# Substitutions in a minibinder against a SipL SPOCS domain-containing protein

The target is a SipL SPOCS domain-containing protein: MKSPFCQALINGDLQIPCNKPPVEQIINSHVEPKIDRIIVISEKIIVRGHVEINIEYVANVCDNSQPVHFVHFLVFFDCFIHYPCLKPGSDVKVCPEIEYSEFILIDDKTFSKFVVVKISADVKQELASDFRKNPFIRNFSPQIRNCNPVNIHCPIISSYYYKKND

The starting binder is: MSYEEKFLELSEENKEIFFNILSYFVKEYEKTDLSKEEIKEIIEESNANAFRHIPELKELFEELIN

Predicted complex (target, then binder):
């Protein structure tokens, strides 16, 4: 199997907050991907992350002073990496990278965004581990992979949620 | 529809709830001597109201742990 990865497409609008002035022109943009959570189940890695978007812009103000402003956005993504022979609870390393980003001013309070995040997986082969207790092991076919381990550490949360429109 | 597609169609709130449920399942199975079925029962009891109100979560959970 080739080095497994997934791609998250982040597309849509970004609305300037009400307390920020309207936009005349984009000066610069910066996008940084972050991984928030990883869950390893049988032959899959479920990744939750976000991108931090920073846009520097010239504000459209009445006095024509052209002040520079910054605006920040957080946009979440989820991605499934299919990983043959992956055992639940395996040490997994994921490496996010921005493959493409584009921001276009569509009106003076709104940007259009298009971002592609690639998340690559790297897993240490656990040749001597006992996996018989793991509930997700099915049709296991071990293959040696050269992946660096990542500790999967998620907080235990039990929660109740009521959906208002029901 | 695949479980991946079912997950991606959840609201952001429901995705977070599902992540927490699944993370708990994996962690408890690794840390205890309880069977998959015993942990599943604990999760279904602990989240009975959520599963009743958002049946998609229960369907997805059962599909992924089986």
């Amino acid at each position: 199997m080739k080095s497994p990865f997934c791609q998250a497409l982040i597309n849509g609008d970004l609305q300037i907050p009400c307390n920020k002035p309207p936009v005349e022109q984009i000066i610069n943009s910066h996008v940084e991907p972050k991984i928030d959570r990883i869950i390893v189940i049988s032959e899959k890695i479920i990744v939750r992350g976000h991108v931090e978007i920073n846009i520097e812009y010239v504000a459209n103000v009445c006095d024509n002073s052209q002040p520079v402003h910054f605006v920040h956005f957080l946009v979440f993504f989820d991605c499934f990496i299919h990983y043959p022979c992956l055992k639940p609870g395996s040490d997994v390393k994921v490496c996010p990278e921005i493959e493409y980003s584009e921001f276009i001013l569509i009106d003076d309070k709104t940007f259009s965004k298009f971002v592609v995040v690639k998340i690559s997986a790297d897993v240490k082969q656990e040749l001597a581990s006992d996996f018989r207790k793991n509930p997700f092991i099915r049709n296991f076919s071990p293959q040696i992979r050269n992946c660096n381990p990542v500790n999967i550490h998620c907080p235990i949360i039990s929660s109740y949620y009521y959906k208002k429109n029901d | 529809m695949s479980y991946e597609e079912k997950f991606l169609e959840l609201s952001e709130e429901n995705k977070e709830i599902f992540f927490n449920i699944l993370s708990y399942f994996v962690k408890e199975y690794e840390k205890t001597d309880l069977s998959k079925e015993e942990i599943k029962e604990i999760i279904e009891e602990s989240n009975a109201n959520a599963f009743r109100h958002i049946p998609e979560l229960k369907e997805l959970f059962e599909e992924l742990i089986n």

All structures and binding effects here are computed predictions, not measurements.

## Round 1: Lys36 to Glu

In which direction does binding move when binder Lys36 changes to Glu?

Sharply upward, by prediction. Lys36, in helix 3, has no lasting contact with the target, whereas Glu36 hydrogen-bonds to target Ser42. The binder shifts, bringing its Phe25 against target Pro88 and its Ile65 against target Ile41. A carboxylate can accept a hydrogen bond from serine, which may anchor this placement. Glu36 is carried forward.

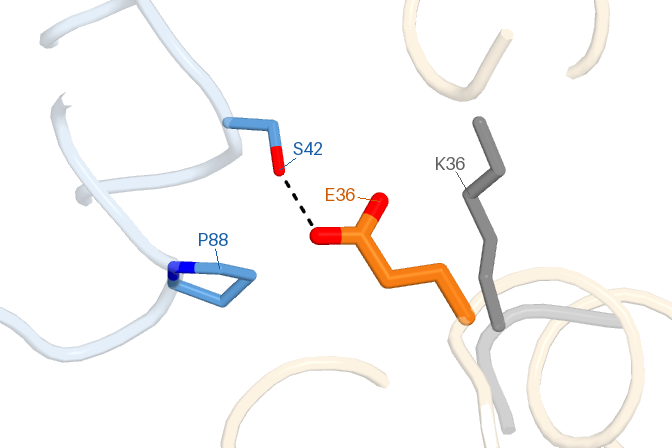
Lys36 to Glu near target Ser42 and Pro88, with the old binder laid onto the new pose, the old side chain gray, the new one orange and target residues blue. Each close-up shows one of several predicted models, with close polar atoms joined by dashes; only those that persist from model to model count as bonds in the text.

## Round 2: Ile65 to Leu

Does changing Ile65 to Leu make a better, worse or equivalent binder?

A better one, as modelled. Both side chains rest against target Ile41 from helix 4, but neighbouring binder Leu64 now gains a backbone hydrogen bond to target Lys44. Leucine branches farther from the backbone, which may let the helix end settle more favorably. Leu65 is kept.

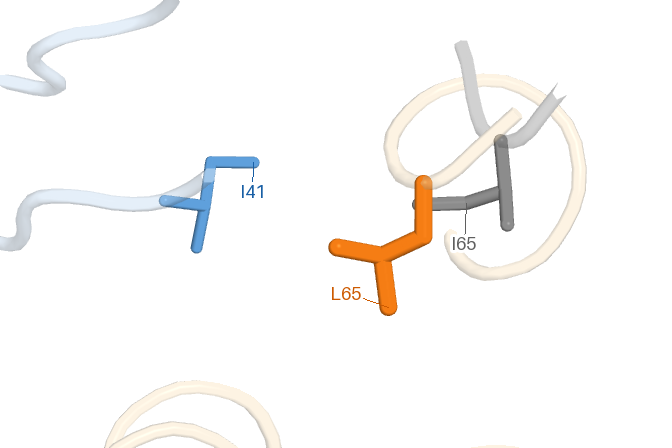
Ile65 to Leu beside target Ile41.

## Round 3: Lys15 to Phe

Is binder Lys15 to Phe a downgrade from the best design so far?

Yes, a large predicted downgrade. Lys15, in helix 2, forms a salt bridge with target Asp78 while lying against the like-charged target Arg48. With phenylalanine, the binder cannot be placed reliably. The salt bridge probably matters more than relief from the repulsion, and Lys15 stays.

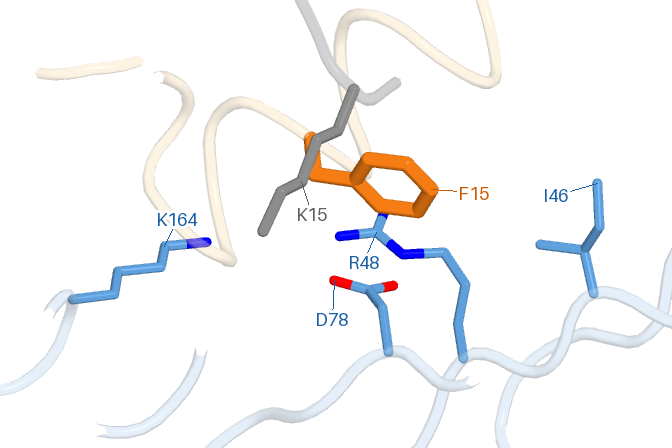
Lys15 to Phe, overlaid on the earlier pose, with target Ile46, Arg48, Asp78 and Lys164.

## Round 4: Glu36 to Lys

Does returning binder Glu36 to Lys enhance binding?

No, it greatly reduces predicted binding. Glu36 hydrogen-bonds to target Ser42 and lies against target Pro88, while the lysine variant has no dependable pose. Lysine's charged amine cannot accept a hydrogen bond, a plausible reason for the loss. Glu36 stays.

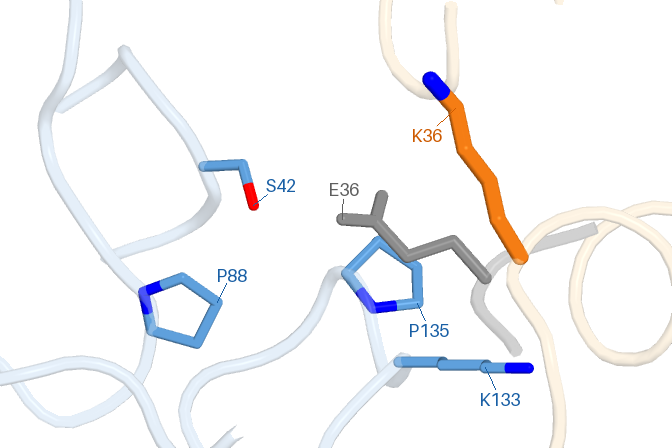
Glu36 to Lys with target Ser42, Pro88, Lys133 and Pro135.

## Round 5: Phe7 to Gln

Which way, if any, does binder Phe7 to Gln move binding?

Steeply downward, in the prediction. Phe7, in helix 1, lies against target Asp78 and Phe80, and with glutamine the binder's placement becomes uncertain. A flexible, polar amide is probably a poor replacement for ring-to-ring packing. Phe7 is retained.

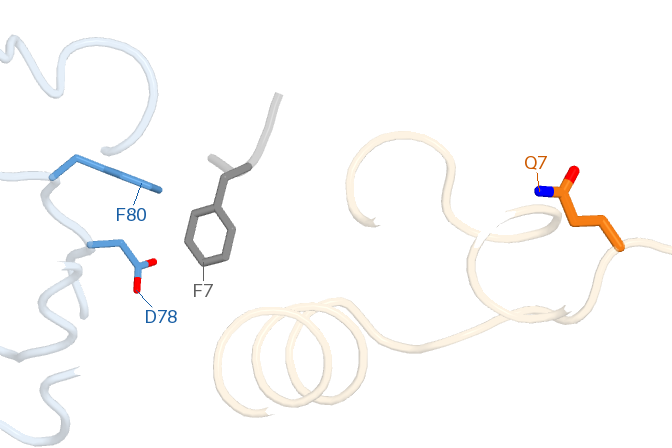
Phe7 to Gln, overlaid on the earlier pose, with target Asp78 and Phe80.

## Round 6: Val26 to Tyr

Is the binder better, worse or equivalent with Val26 to Tyr?

It is predicted to be far worse. Val26, in helix 2, touches target Pro88. Tyrosine keeps that contact and also reaches target Ile41, but binder Phe25 and Glu36 both leave Pro88, and Glu36 loses its hydrogen bond to target Ser42. The bulky ring seems to crowd out its neighbours. Val26 stays.

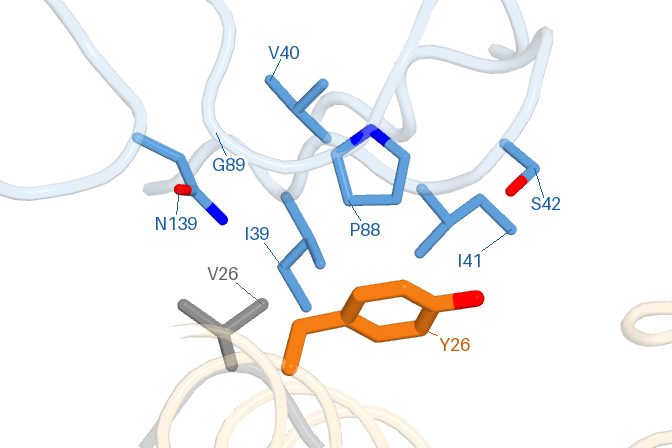
Val26 to Tyr among target residues including Ile41, Ser42 and Pro88.

## Round 7: Phe7 to His

Should binder Phe7 to His count as a downgrade?

Yes, modelled binding falls a long way. Phenylalanine packs against target Asp78 and Phe80, whereas histidine leaves no trustworthy pose. Histidine is aromatic but smaller and more polar, so a ring alone appears insufficient here. The substitution is dropped.

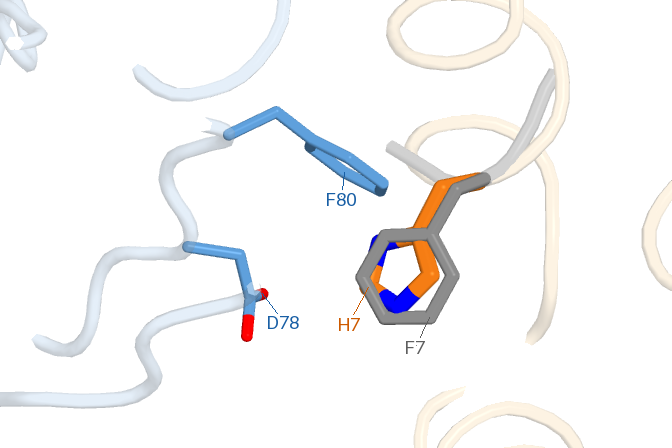
Phe7 to His, overlaid on the earlier pose, with target Asp78 and Phe80.

## Round 8: Tyr29 to Lys

Does binder Tyr29 to Lys strengthen binding?

No, computed binding is much weaker. Tyr29, in helix 2, rests on target Pro88 and Lys133, while lysine only grazes Pro88. The binder shifts, its Phe25 and Val26 leave Pro88, and its Glu36 parts from target Ser42. Losing a flat ring against proline, and perhaps adding positive charge near Lys133, could explain this. Tyr29 stays.

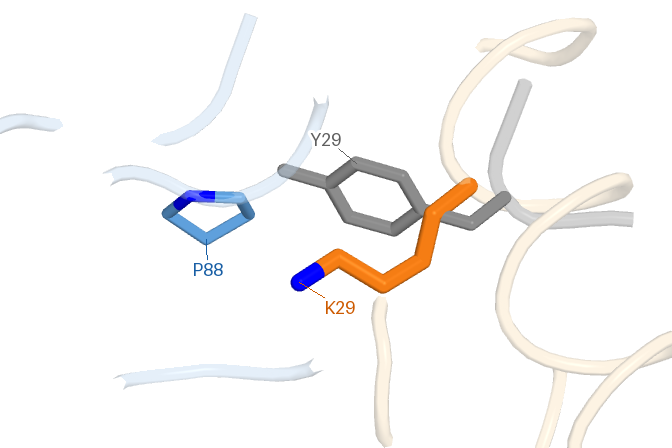
Tyr29 to Lys near target Pro88, with the old binder laid onto the new pose.

## Round 9: Phe25 to Tyr

Does binding move up or down with binder Phe25 to Tyr?

Neither, as far as the prediction shows. Both rings meet target Pro88 from helix 2, and the added hydroxyl finds no partner on the target. The ring itself seems to be what counts. Phe25 is retained.

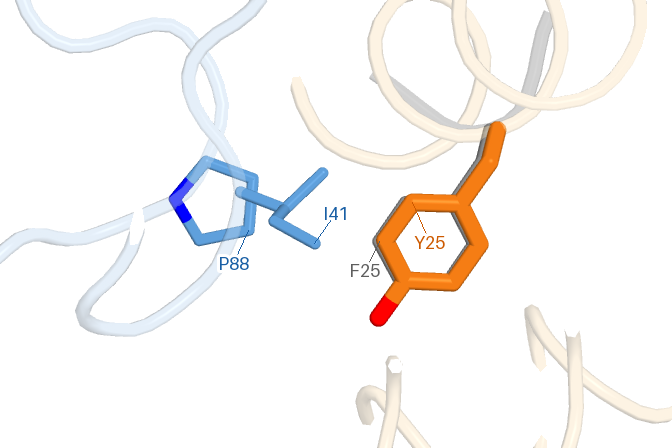
Phe25 to Tyr beside target Ile41 and Pro88.

## Round 10: Ile39 to Thr

How does binder Ile39 to Thr rate: better, worse or equivalent?

About equivalent in predicted binding. Neither side chain at this helix 3 position keeps contact with the target. Binder Phe25 picks up packing against target Ile41, without evident benefit. The binder keeps its Ile39.

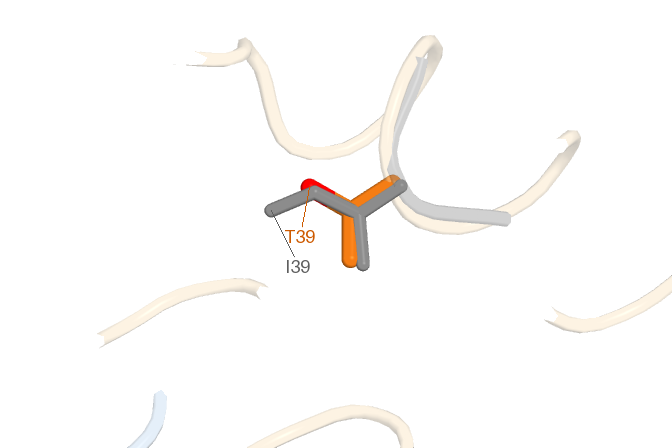
Binder Ile39 to Thr, with no target residue near enough to draw.

## Round 11: Phe7 to Tyr

Is binder Phe7 to Tyr a step down from the best design so far?

No, it is a predicted upgrade. Tyrosine preserves the packing against target Asp78 and Phe80 and adds a hydrogen bond to Asp78. Binder Phe19 also gains contact with target Ile38. Unlike glutamine and histidine, tyrosine supplies a polar group while keeping the six-membered ring, which likely explains the difference. Tyr7 is carried forward.

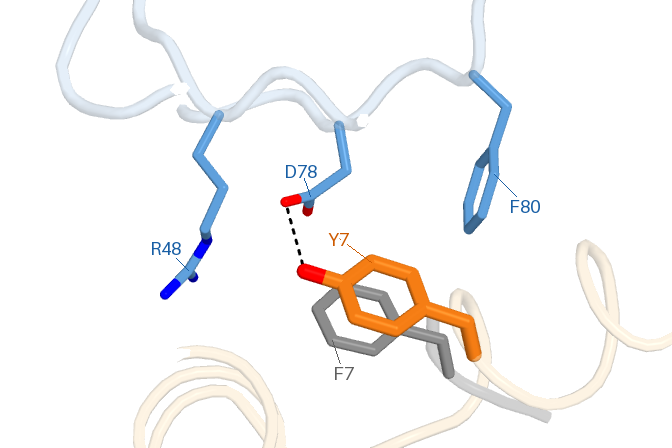
Phe7 to Tyr with target Arg48, Asp78 and Phe80.

## Round 12: Glu30 to Met

Does binder Glu30 to Met improve binding?

No, binding is expected to drop sharply. Glu30, in helix 2, only brushes target Gly89. Methionine makes no persistent contact, and the binder adopts a different pose. So faint a contact does not explain so large a loss. Glu30 stays.

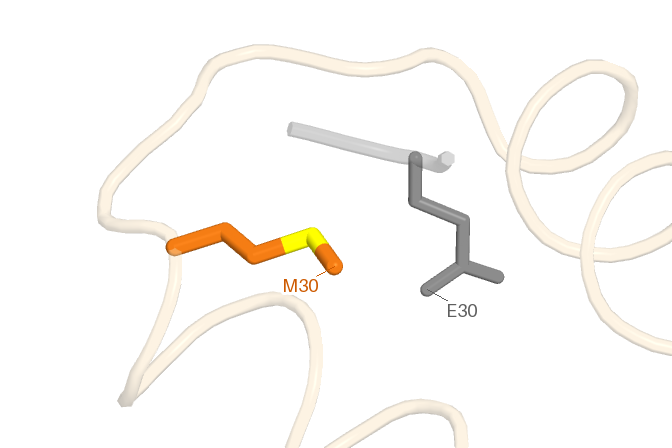
Glu30 to Met, with the old binder laid onto the new pose and no target residue in range.

## Round 13: Ala48 to Ser

In which direction, if any, does binder Ala48 to Ser change binding?

No clear change is predicted. Neither alanine nor serine engages the target from this spot in helix 3, so the extra hydroxyl appears to have little to offer. Ala48 is retained.

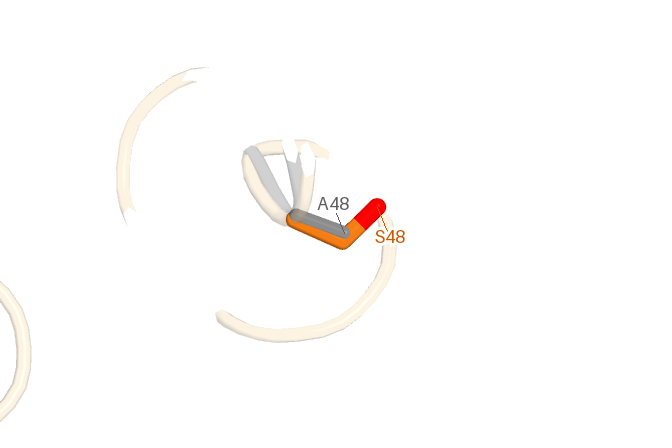
Ala48 to Ser, with the old binder laid onto the new pose and no target residue nearby.

## Round 14: Ser23 to Glu

Does Ser23 to Glu leave the binder better, worse or equivalent?

Roughly equivalent, as computed. Ser23, in helix 2, hydrogen-bonds to target Arg37. Glutamate forms a salt bridge there instead and touches target Ile39. Binder Glu16 already pairs with Arg37, so further negative charge may add little. Ser23 stays.

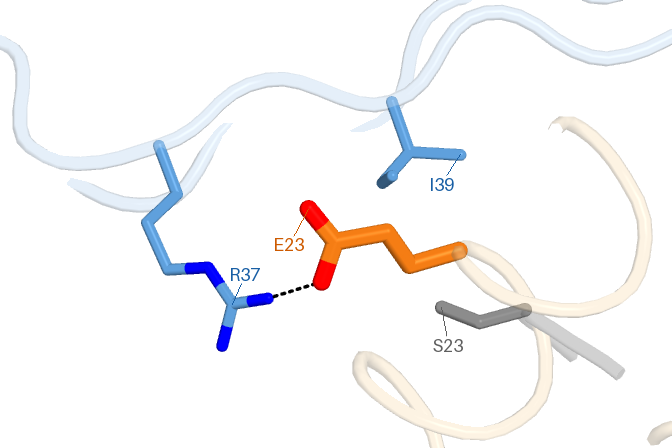
Ser23 to Glu beside target Arg37 and Ile39.

## Round 15: Glu36 to Arg

Would binder Glu36 to Arg be a downgrade?

Yes, a severe one by prediction. Arginine holds neither the hydrogen bond to target Ser42 nor the contact with target Pro88. The binder shifts, and its Phe25, Val26 and Tyr29 all come off Pro88. Like lysine, this long, positive side chain seems unable to anchor the region. Glu36 stays.

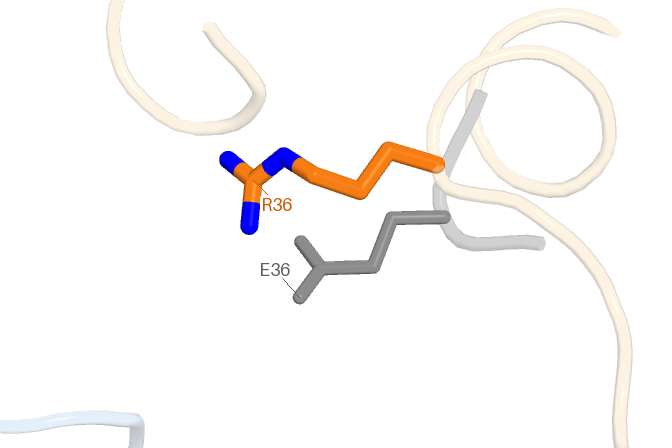
Glu36 to Arg, with the old binder laid onto the new pose and no target residue in range.

## Round 16: Phe61 to Tyr

Does binder Phe61 to Tyr enhance binding?

No, modelled binding is essentially unaltered. Neither ring makes sustained contact with the target from this helix 4 position. The same substitution helps at binder position 7, presumably because the hydroxyl has a partner there. Phe61 is retained.

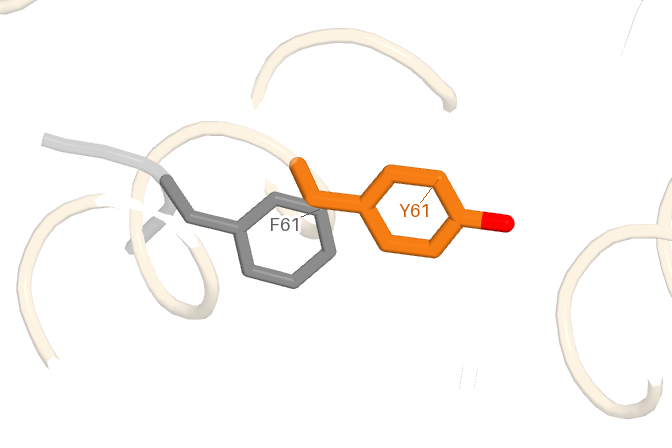
Phe61 to Tyr, with no target residue near enough to draw.

## Round 17: Glu36 to Lys

With Tyr7 now in the binder, which way does Glu36 to Lys move binding?

Far downward again, in the prediction. Lysine loses glutamate's contacts with target Ser42 and Pro88. As the pose shifts, binder Phe25 and Val26 leave Pro88, and binder Leu64 loses its backbone hydrogen bond to target Lys44. Tyr7 evidently cannot compensate, and Glu36 stays.

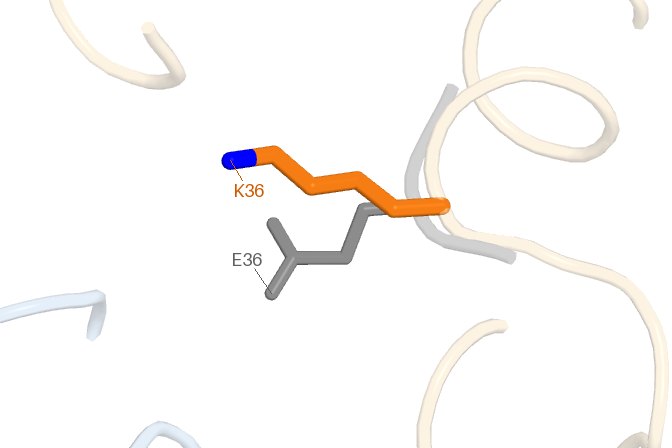
Glu36 to Lys, with the old binder laid onto the new pose and no target residue nearby.

## Round 18: Glu4 to Leu

Is the Glu4 to Leu variant a better, worse or equivalent binder?

A worse one, by prediction. Glu4, in helix 1, lies against target Phe80 and hydrogen-bonds to target His82. Leucine keeps the packing but cannot form that bond, which probably accounts for the decline. Glu4 stays.

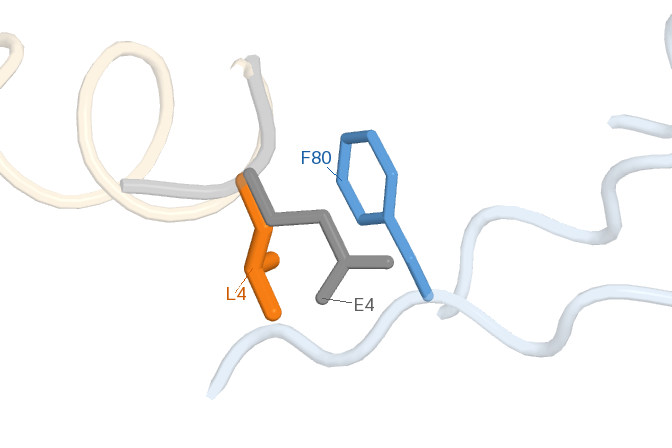
Glu4 to Leu near target Phe80, with the old binder laid onto the new pose.

## What this target wants from a binder

The best design overall combines Lys36 to Glu, Ile65 to Leu and Phe7 to Tyr. It has a confidently modelled interface and is predicted to bind far better than the starting binder.

Its sequence is: MSYEEKYLELSEENKEIFFNILSYFVKEYEKTDLSEEEIKEIIEESNANAFRHIPELKELFEELLN

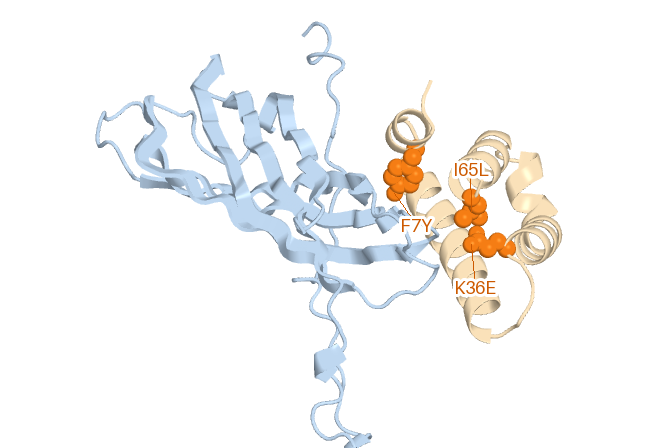
The whole final complex, with the target pale blue, the binder pale orange and side chains that differ from the start as orange spheres.

Around target Ser42 and Pro88, the predictions favor glutamate at binder position 36, a phenylalanine or tyrosine ring at 25, compact valine at 26 and tyrosine at 29. They also favor keeping binder Glu30, for reasons the contacts leave unclear.

Along the target strand bearing Asp78, Phe80 and His82, they favor binder side chains that combine packing with a polar interaction: Tyr7, Lys15 and Glu4. Beside target Ile41, they prefer leucine to isoleucine at binder position 65.

The modelled interface also rests on binder Tyr3, Leu8, Phe19, Leu22 and Leu64 packing against the target's strands, and on binder Glu12, Glu16 and Asn20 meeting target Arg37 or Arg48, although no round tests these positions. Binder position 23 accepts serine or glutamate.

In the binder, the predictions argue against positive charge at 36, a smaller polar residue at 7, a bulky ring at 26, lysine at 29, and the hydrophobic replacements tried at 4, 15 and 30. Adding a hydroxyl away from the interface, at binder position 39, 48 or 61, brings no predicted gain.